User: The target is a thioredoxin domain-containing protein from Piscirickettsiaceae.

Target sequence: MLALSWLWLLPALMSWLNPAYGIRLDKPAPAFTLLSTQGQPHSLSQHEGRFVLLYFGYIHCDEVCHNQVGVMFNLNHQKPDNLPIDFLFVTMDPKRDTAETLRRYFEQFGDNFHALTARSVKATQALANRYHAPFSHEPKASVDNKEDYEVTHPGFLYVIDPQGKLRYLYPNQHLRYDKILQDIARLQSAKG

Starting minibinder: QMEYTKEERLQITRHLVEDMKYDGASEETLKQAYKDIRLILKYADEGKLEEAYRAFDEFVLRQ

Co-folded model of the target and the binder:
């Protein structure tokens, strides 16, 4: 009798012992209000009730450096309908990633993708520093043009839950969107 | 400003070192990364949180 009940409990125990793919966090997400590509105020808090994937990045580059954007795109395409997720892309290069450039890049991503900009590089750095996602603009060594620079930054992807808490951090460059989905689904199940 | 715990910072640095290895970082580069990580941990253990975060952010930015 007890041995049969143990067999029913073992799968549940193994699920609880299964390590998360991302780094677990449990702390308030730093608040912000930025500008949408249409010039309207956009606050993190307007996403209450939904999961948020947040990324500090840029799209103006000489090489393919859009891995995290591709991860977010694929994640949105594969997520179950009962998992409400919004995606926030904050540019670290507001001078070159203009509202028009961002609108065209994200045109096919869907209504739950939001490209956001601050008023200046300095304002963007202040916000990124509150998330510990530092960046710098570095002149290209082989180019004399001061306006031809690279953005150096970590590829950190953040998961914020429906209550505005940071729950996962993904610091890696080479991410699997299916594993991130499993992490988020685990959070939704724990609430239920 | 949000704060990472010591364990969270350790996990982040481990993940970044894994990426460095995946990308083929030299033994010399890895030795320096481990030195940088030890400095971060030393500051955190001493309760010098601002120094720990500065060292952590510098390490993260170089990756």
């Amino acid at each position: 009798m007890l041995a049969l009940s143990w067999l029913w409990l073992l799968p549940a125990l193994m699920s609880w012992l299964n390590p998360a793919y991302g780094i677990r966090l449990d702390k308030p997400a730093p608040a912000f209000t930025l500008l949408s590509t249409q010039g309207q105020p956009h606050s993190l808090s307007q996403h209450e009730g939904r999961f948020v994937l947040l990324y500090f990045g840029y799209i103006h580059c000489d090489e393919v450096c859009h891995n995290q954007v591709g991860v977010m795109f694929n994640l949105n395409h594969q997520k179950p309908d009962n998992l409400p997720i919004d995606f926030l892309f904050v540019t670290m290069d507001p001078k070159r990633d203009t509202a028009e450039t961002l609108r065209r890049y994200f045109e096919q991503f869907g209504d739950n993708f939001h490209a956001l900009t601050a008023r200046s590089v300095k304002a963007t750095q202040a916000l990124a520093n509150r998330y510990h996602a530092p960046f710098s603009h570095e002149p290209k060594a082989s180019v004399d043009n001061k306006e031809d620079y690279e953005v150096t930054h970590p590829g950190f992807l953040y998961v914020i839950d429906p209550q505005g808490k940071l729950r996962y951090l993904y610091p890696n460059q080479h991410l699997r969107y299916d594993k991130i989905l499993q992490d988020i689904a685990r959070l939704q199940s724990a609430k239920g | 400003q949000m704060e990472y715990t010591k364990e969270e910072r350790l996990q982040i640095t481990r993940h970044l070192v894994e990426d460095m290895k995946y990308d083929g970082a030299s033994e010399e580069t890895l030795k320096q990364a481990y030195k940088d990580i030890r400095l971060i941990l030393k500051y955190a253990d001493e309760g010098k949180l601002e120094e720990a975060y500065r060292a952590f952010d510098e390490f993260v930015l170089r990756q």

All structures and binding outcomes here are computed, not measured.

The first round makes the binder swaps Leu16Glu/Asp19Phe/Tyr22Ala. Leu16 grazes target Phe156 and Pro171, Asp19 hydrogen-bonds to target Asn172 and the Gln173 backbone, and Tyr22 rests against target His174. What happens?

Model: Predicted affinity is far lower, with no reliable binding position, so the starting design stays. Losing Asp19's hydrogen bonds or putting charge near Phe156 could be responsible, but the swaps are not separated.

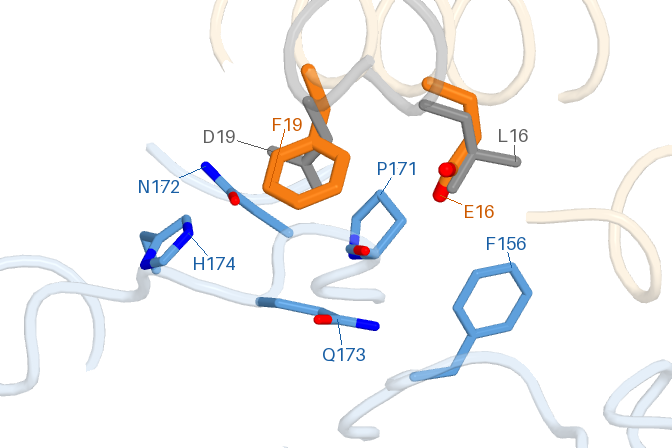
Asp19Phe and Leu16Glu near target Phe156, Asn172 and Gln173, with old side chains gray, new ones orange and target residues blue. Only one of the repeated predictions is pictured each time, with dashes for its possible hydrogen bonds; the text follows the consensus of the predictions, so the two can differ.

User: Next is Gln1Ser/Met2Ile/His15Gln. On the target, Gln1 touches Arg130; Met2 lies among Lys27, Pro30, Tyr131, His132 and Leu166; and His15 contacts Ile23 and Pro171 and hydrogen-bonds to Asn172.

Model: This is predicted to bind better and becomes the best design so far. Ser1 still touches Arg130, and Gln15 still bonds to Asn172. Ile2 keeps most of methionine's contacts and adds a backbone hydrogen bond with Arg130. That may steady the binder's N-terminal loop, though no single swap can take the credit.

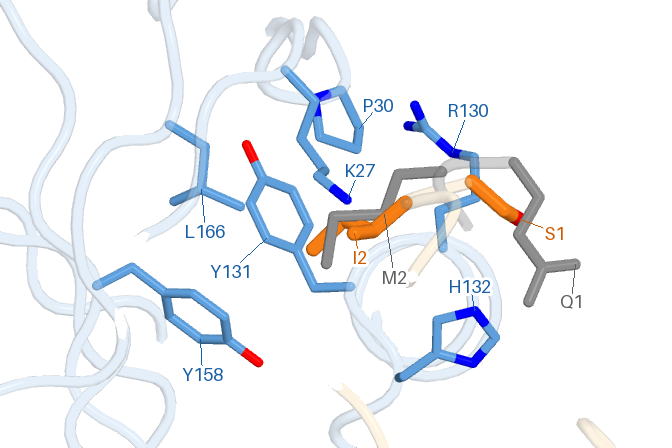
Met2Ile and Gln1Ser beside target Pro30, Arg130, Tyr131 and Leu166.

User: What about Asp19Glu/Leu61Ala/Arg62Lys? Asp19 bonds to target Asn172 and Gln173, Leu61 in the third helix covers target Pro134, Phe135 and Thr152, and Arg62 has no lasting contact.

Model: It is inferior by the score. Glu19 bonds to target His174 instead, while binder Asp23 loses its bond there. Ala61 reaches only Pro134, and Lys62 stays unengaged. Either altered patch could account for the drop.

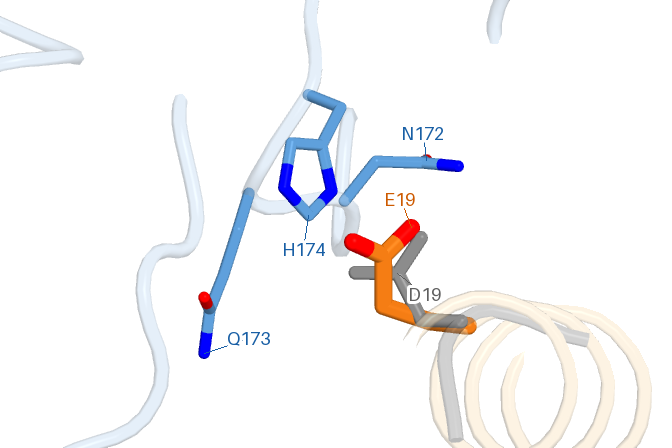
Asp19Glu beside target Asn172, Gln173 and His174.

User: And Leu61Ala alone, at that same Pro134, Phe135 and Thr152 patch?

Model: The predicted effect is negative. Alanine gives up Phe135 and Thr152, and binder Val60 loses Pro134. A methyl group is probably too small to cover this largely nonpolar surface.

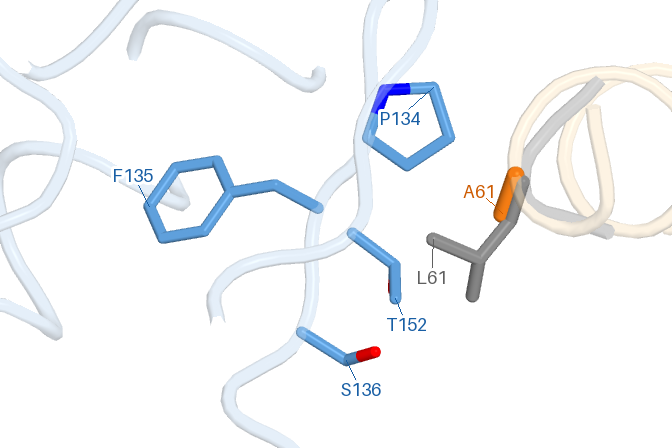
Leu61Ala facing target Pro134, Phe135 and Thr152.

User: Now Thr5Asp/Gln15Leu/Leu61Tyr. Thr5 brushes target Lys27, Gln15 touches target Pro171 and bonds to Asn172, and Leu61 covers the Pro134 patch.

Model: It is predicted to bind far worse, and its placement is uncertain. Leucine's side chain cannot hydrogen-bond, and tyrosine may crowd the patch, but the cause is unresolved.

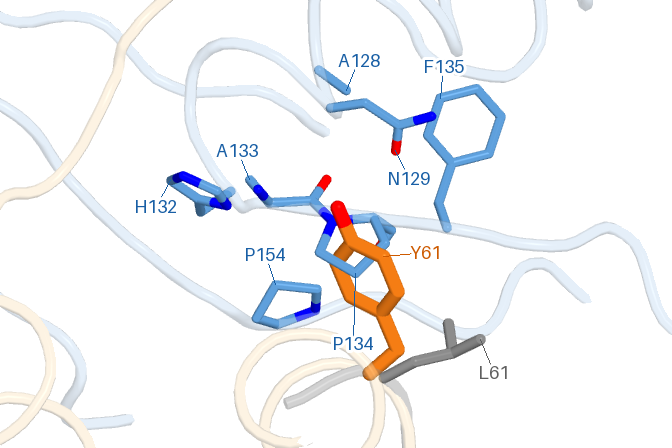
Leu61Tyr, laid onto the earlier design's pose, near target His132, Pro134 and Phe135.

User: How does Glu8Tyr/Asp23Glu/Tyr53Leu fare? In the first helix, Glu8 lies against target Leu25 and forms a salt bridge with Lys27, while Asp23 bonds to target His174. In the third, Tyr53 touches target His132.

Model: It is far inferior by the score, with no dependable model of the complex. Tyrosine cannot make the salt bridge, a plausible cause, although the other swaps may contribute.

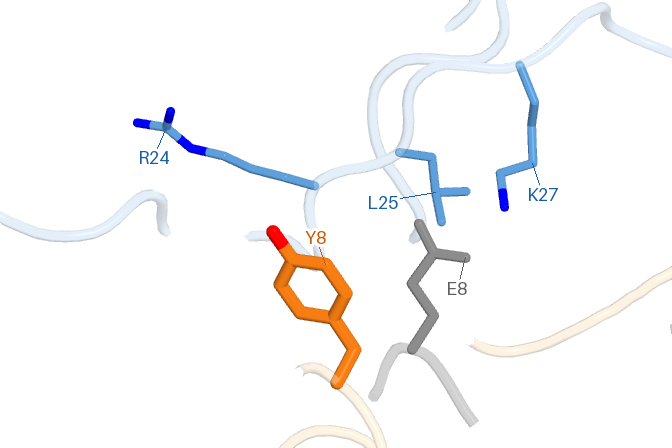
Glu8Tyr, overlaid on the earlier design's pose, near target Leu25 and Lys27.

User: What does Gln15Ser do to the contacts with target Pro171 and Asn172?

Model: It is predicted to be harmless, but no improvement, so Gln15 stays. Ser15 loses Pro171 and bonds to Asn172 through its backbone, suggesting that a long side chain is optional here.

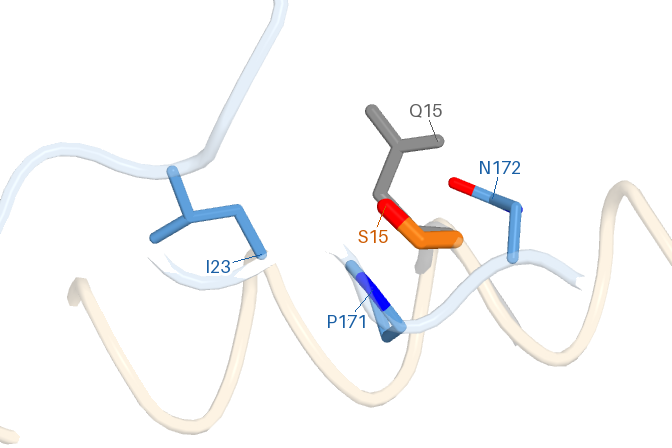
Gln15Ser near target Pro171 and Asn172.

User: And Gln11Lys, where the glutamine leans on target Ile23?

Model: Predicted affinity is lower. Lysine still touches Ile23, so the contacts do not explain the loss.

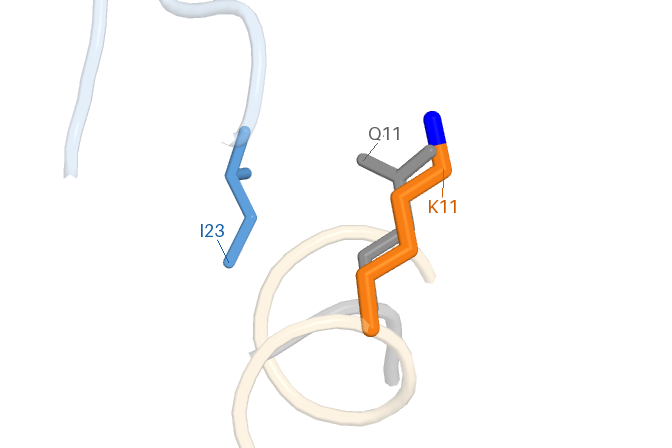
Gln11Lys beside target Ile23.

User: Next comes Tyr53Ala, replacing the ring that meets target His132.

Model: The predicted effect is positive, making this the best design so far. Ala53 only skims His132, and binder Ser1 trades its packing against target Arg130 for a hydrogen bond to that residue's backbone. Removing bulk may let the binder settle more favorably.

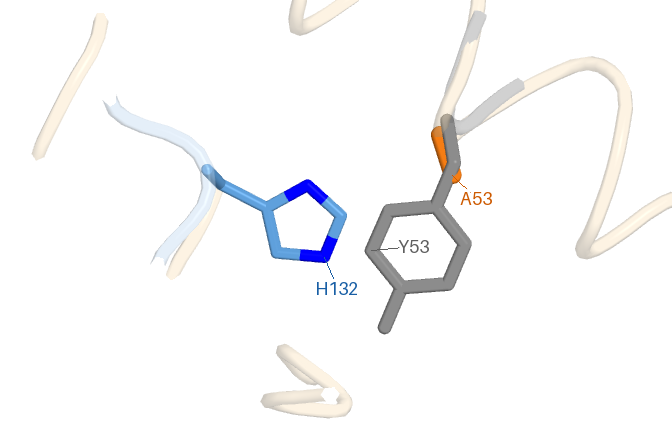
Tyr53Ala beside target His132.

User: With Ala53 in place, what about Leu61Ala? The leucine still covers target Pro134, Phe135 and Thr152.

Model: It is again predicted to be harmful. Only the Pro134 contact survives, supporting the inference that this patch needs leucine's reach.

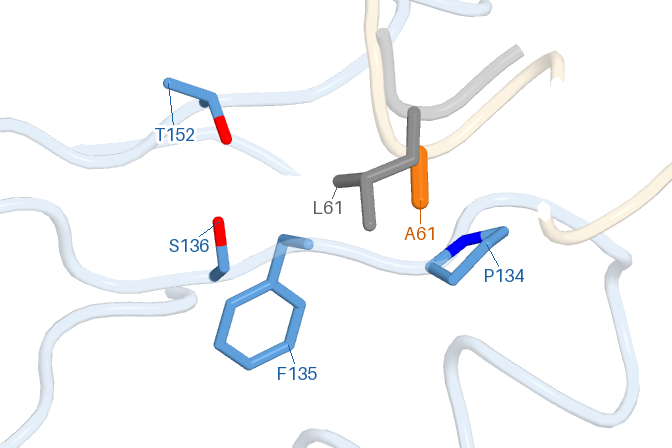
Leu61Ala near target Pro134, Phe135 and Thr152.

User: And Asp19Glu alone, where aspartate bonds to target Asn172 and the Gln173 backbone?

Model: Predicted affinity is about the same, and Asp19 stays. The longer acid keeps the Gln173 bond and exchanges the Asn172 bond for one to His174, apparently an even trade. This points to Leu61Ala as the likelier problem in the earlier combination.

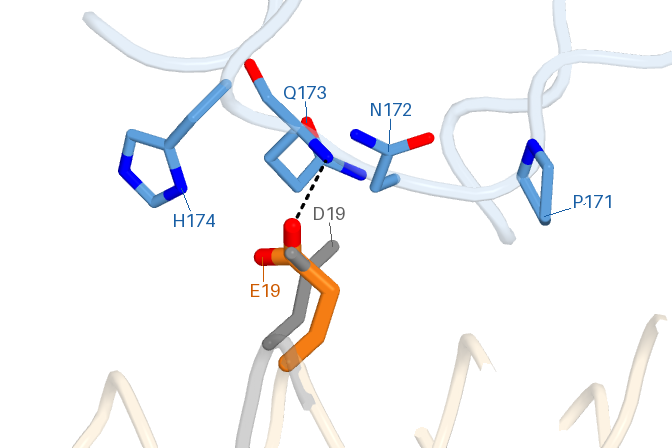
Asp19Glu along target Asn172, Gln173 and His174.

User: What about Tyr22Arg? The tyrosine rests on target His174.

Model: The predicted effect is neutral, so Tyr22 remains. Arginine finds no stable partner on the target, which suggests the ring contact adds little.

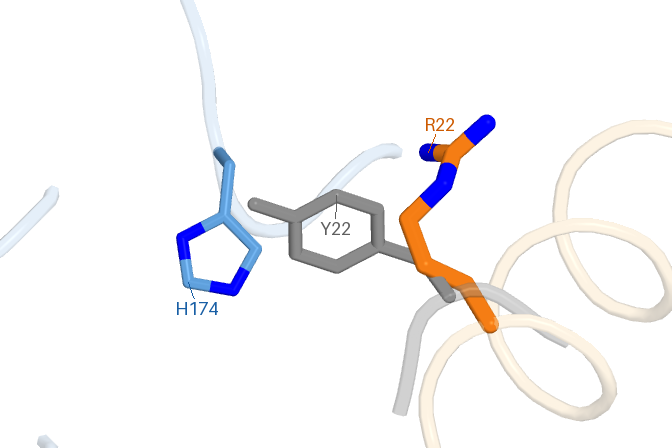
Tyr22Arg near target His174.

User: Now Glu8Ala, at the residue that touches target Leu25 and pairs with Lys27.

Model: Predicted affinity is far lower, and the binder has no convincing placement. This single swap removes both the charge and most of the side chain, so Glu8 looks like an anchor. Its loss could also explain the round containing Glu8Tyr.

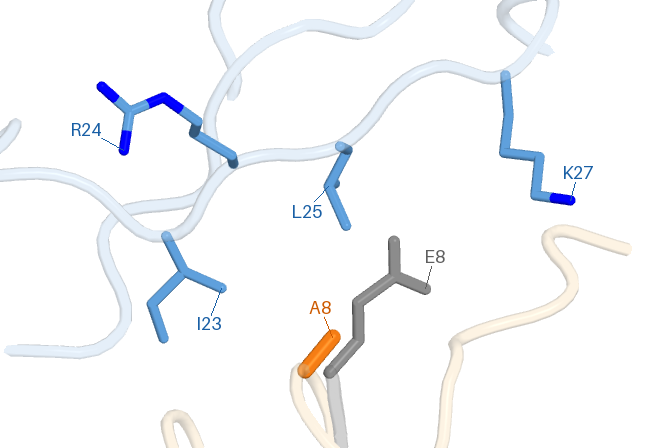
Glu8Ala near target Leu25 and Lys27.

User: How about Tyr4Glu/Glu8Asp/Leu61Phe? Tyr4 contacts target Leu25 and His132, Glu8 pairs with target Lys27, and Leu61 sits on the Pro134 patch.

Model: It is predicted to bind far worse, without a trustworthy arrangement. Aspartate may be too short for the salt bridge, glutamate may suit Leu25 poorly, or phenylalanine may be too bulky. This round cannot distinguish them.

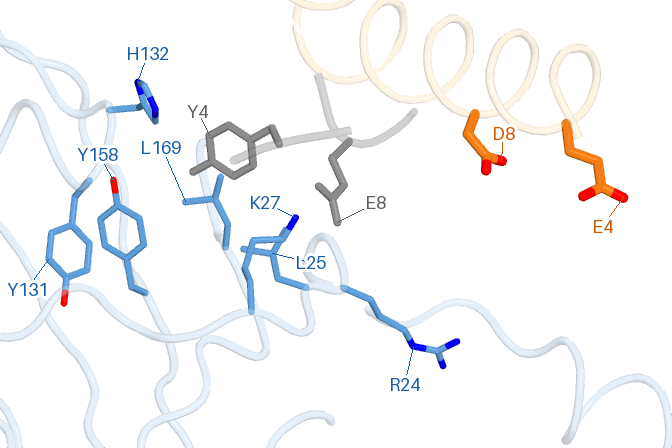
Tyr4Glu and Glu8Asp, laid onto the earlier design's pose, near target Leu25, Lys27 and His132.

User: And Ile2Thr? Isoleucine nestles among target Lys27, Pro30, Tyr131 and Leu166, with backbone bonds to Arg130 and His132.

Model: It is far inferior by the score. Thr2 loses Tyr131 and Leu166, while binder Leu16 and Phe56 lose their contacts with target Phe156 and His132, respectively. Thr2, Glu3 and Tyr4 gain hydrogen bonds, but these apparently cannot replace the hydrophobic packing that isoleucine or methionine provides.

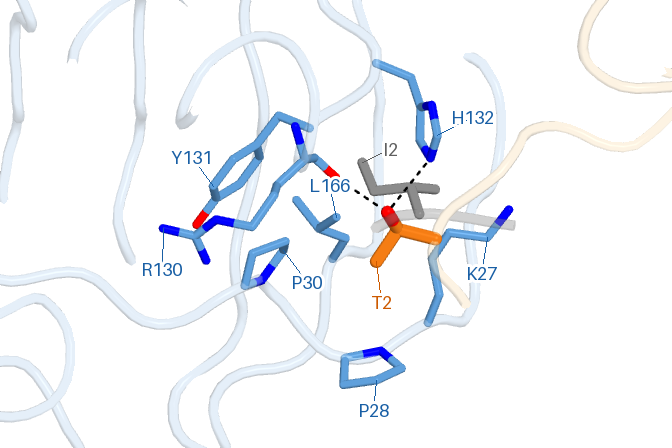
Ile2Thr among target Pro30, Tyr131, His132 and Leu166.

User: Which design is best overall, and what does this target want?

Model: The best carries Gln1Ser/Met2Ile/His15Gln/Tyr53Ala. It is predicted to bind far better than the start, with a confidently modelled interface.

Final sequence: SIEYTKEERLQITRQLVEDMKYDGASEETLKQAYKDIRLILKYADEGKLEEAARAFDEFVLRQ

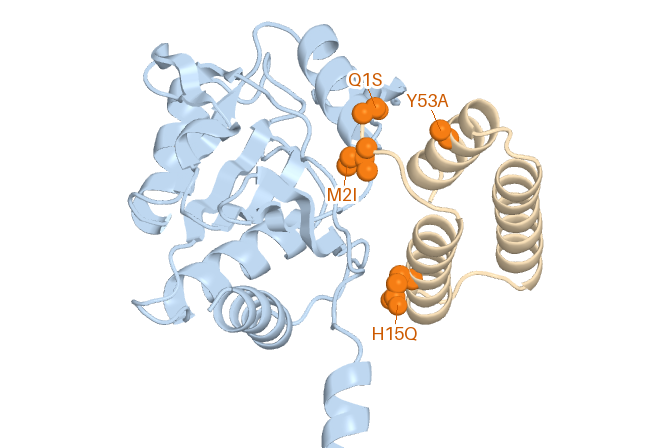
The final complex, with the target pale blue, the binder pale orange and side chains that differ from the start as orange spheres.

The predictions favor a hydrophobic residue such as isoleucine at binder position 2, against target Pro30, Tyr131 and Leu166. They also favor glutamate at 8, for target Lys27 and Leu25, and leucine at 61, over target Pro134, Phe135 and Thr152. Alanine is preferred to tyrosine at 53, and glutamine to lysine at 11.

Near the target's Asn172 to His174 loop there is more freedom: binder position 15 accepts glutamine or serine, 19 either acid, and 22 tyrosine or arginine. Binder Tyr4, Ile12, Asp57 and Val60 also line the modelled interface, though none is tested alone.

The predictions argue most clearly against threonine at 2 and alanine at 8 or 61. Aromatic residues at 61 appear only in poorly ranked combinations, so their own effect remains uncertain.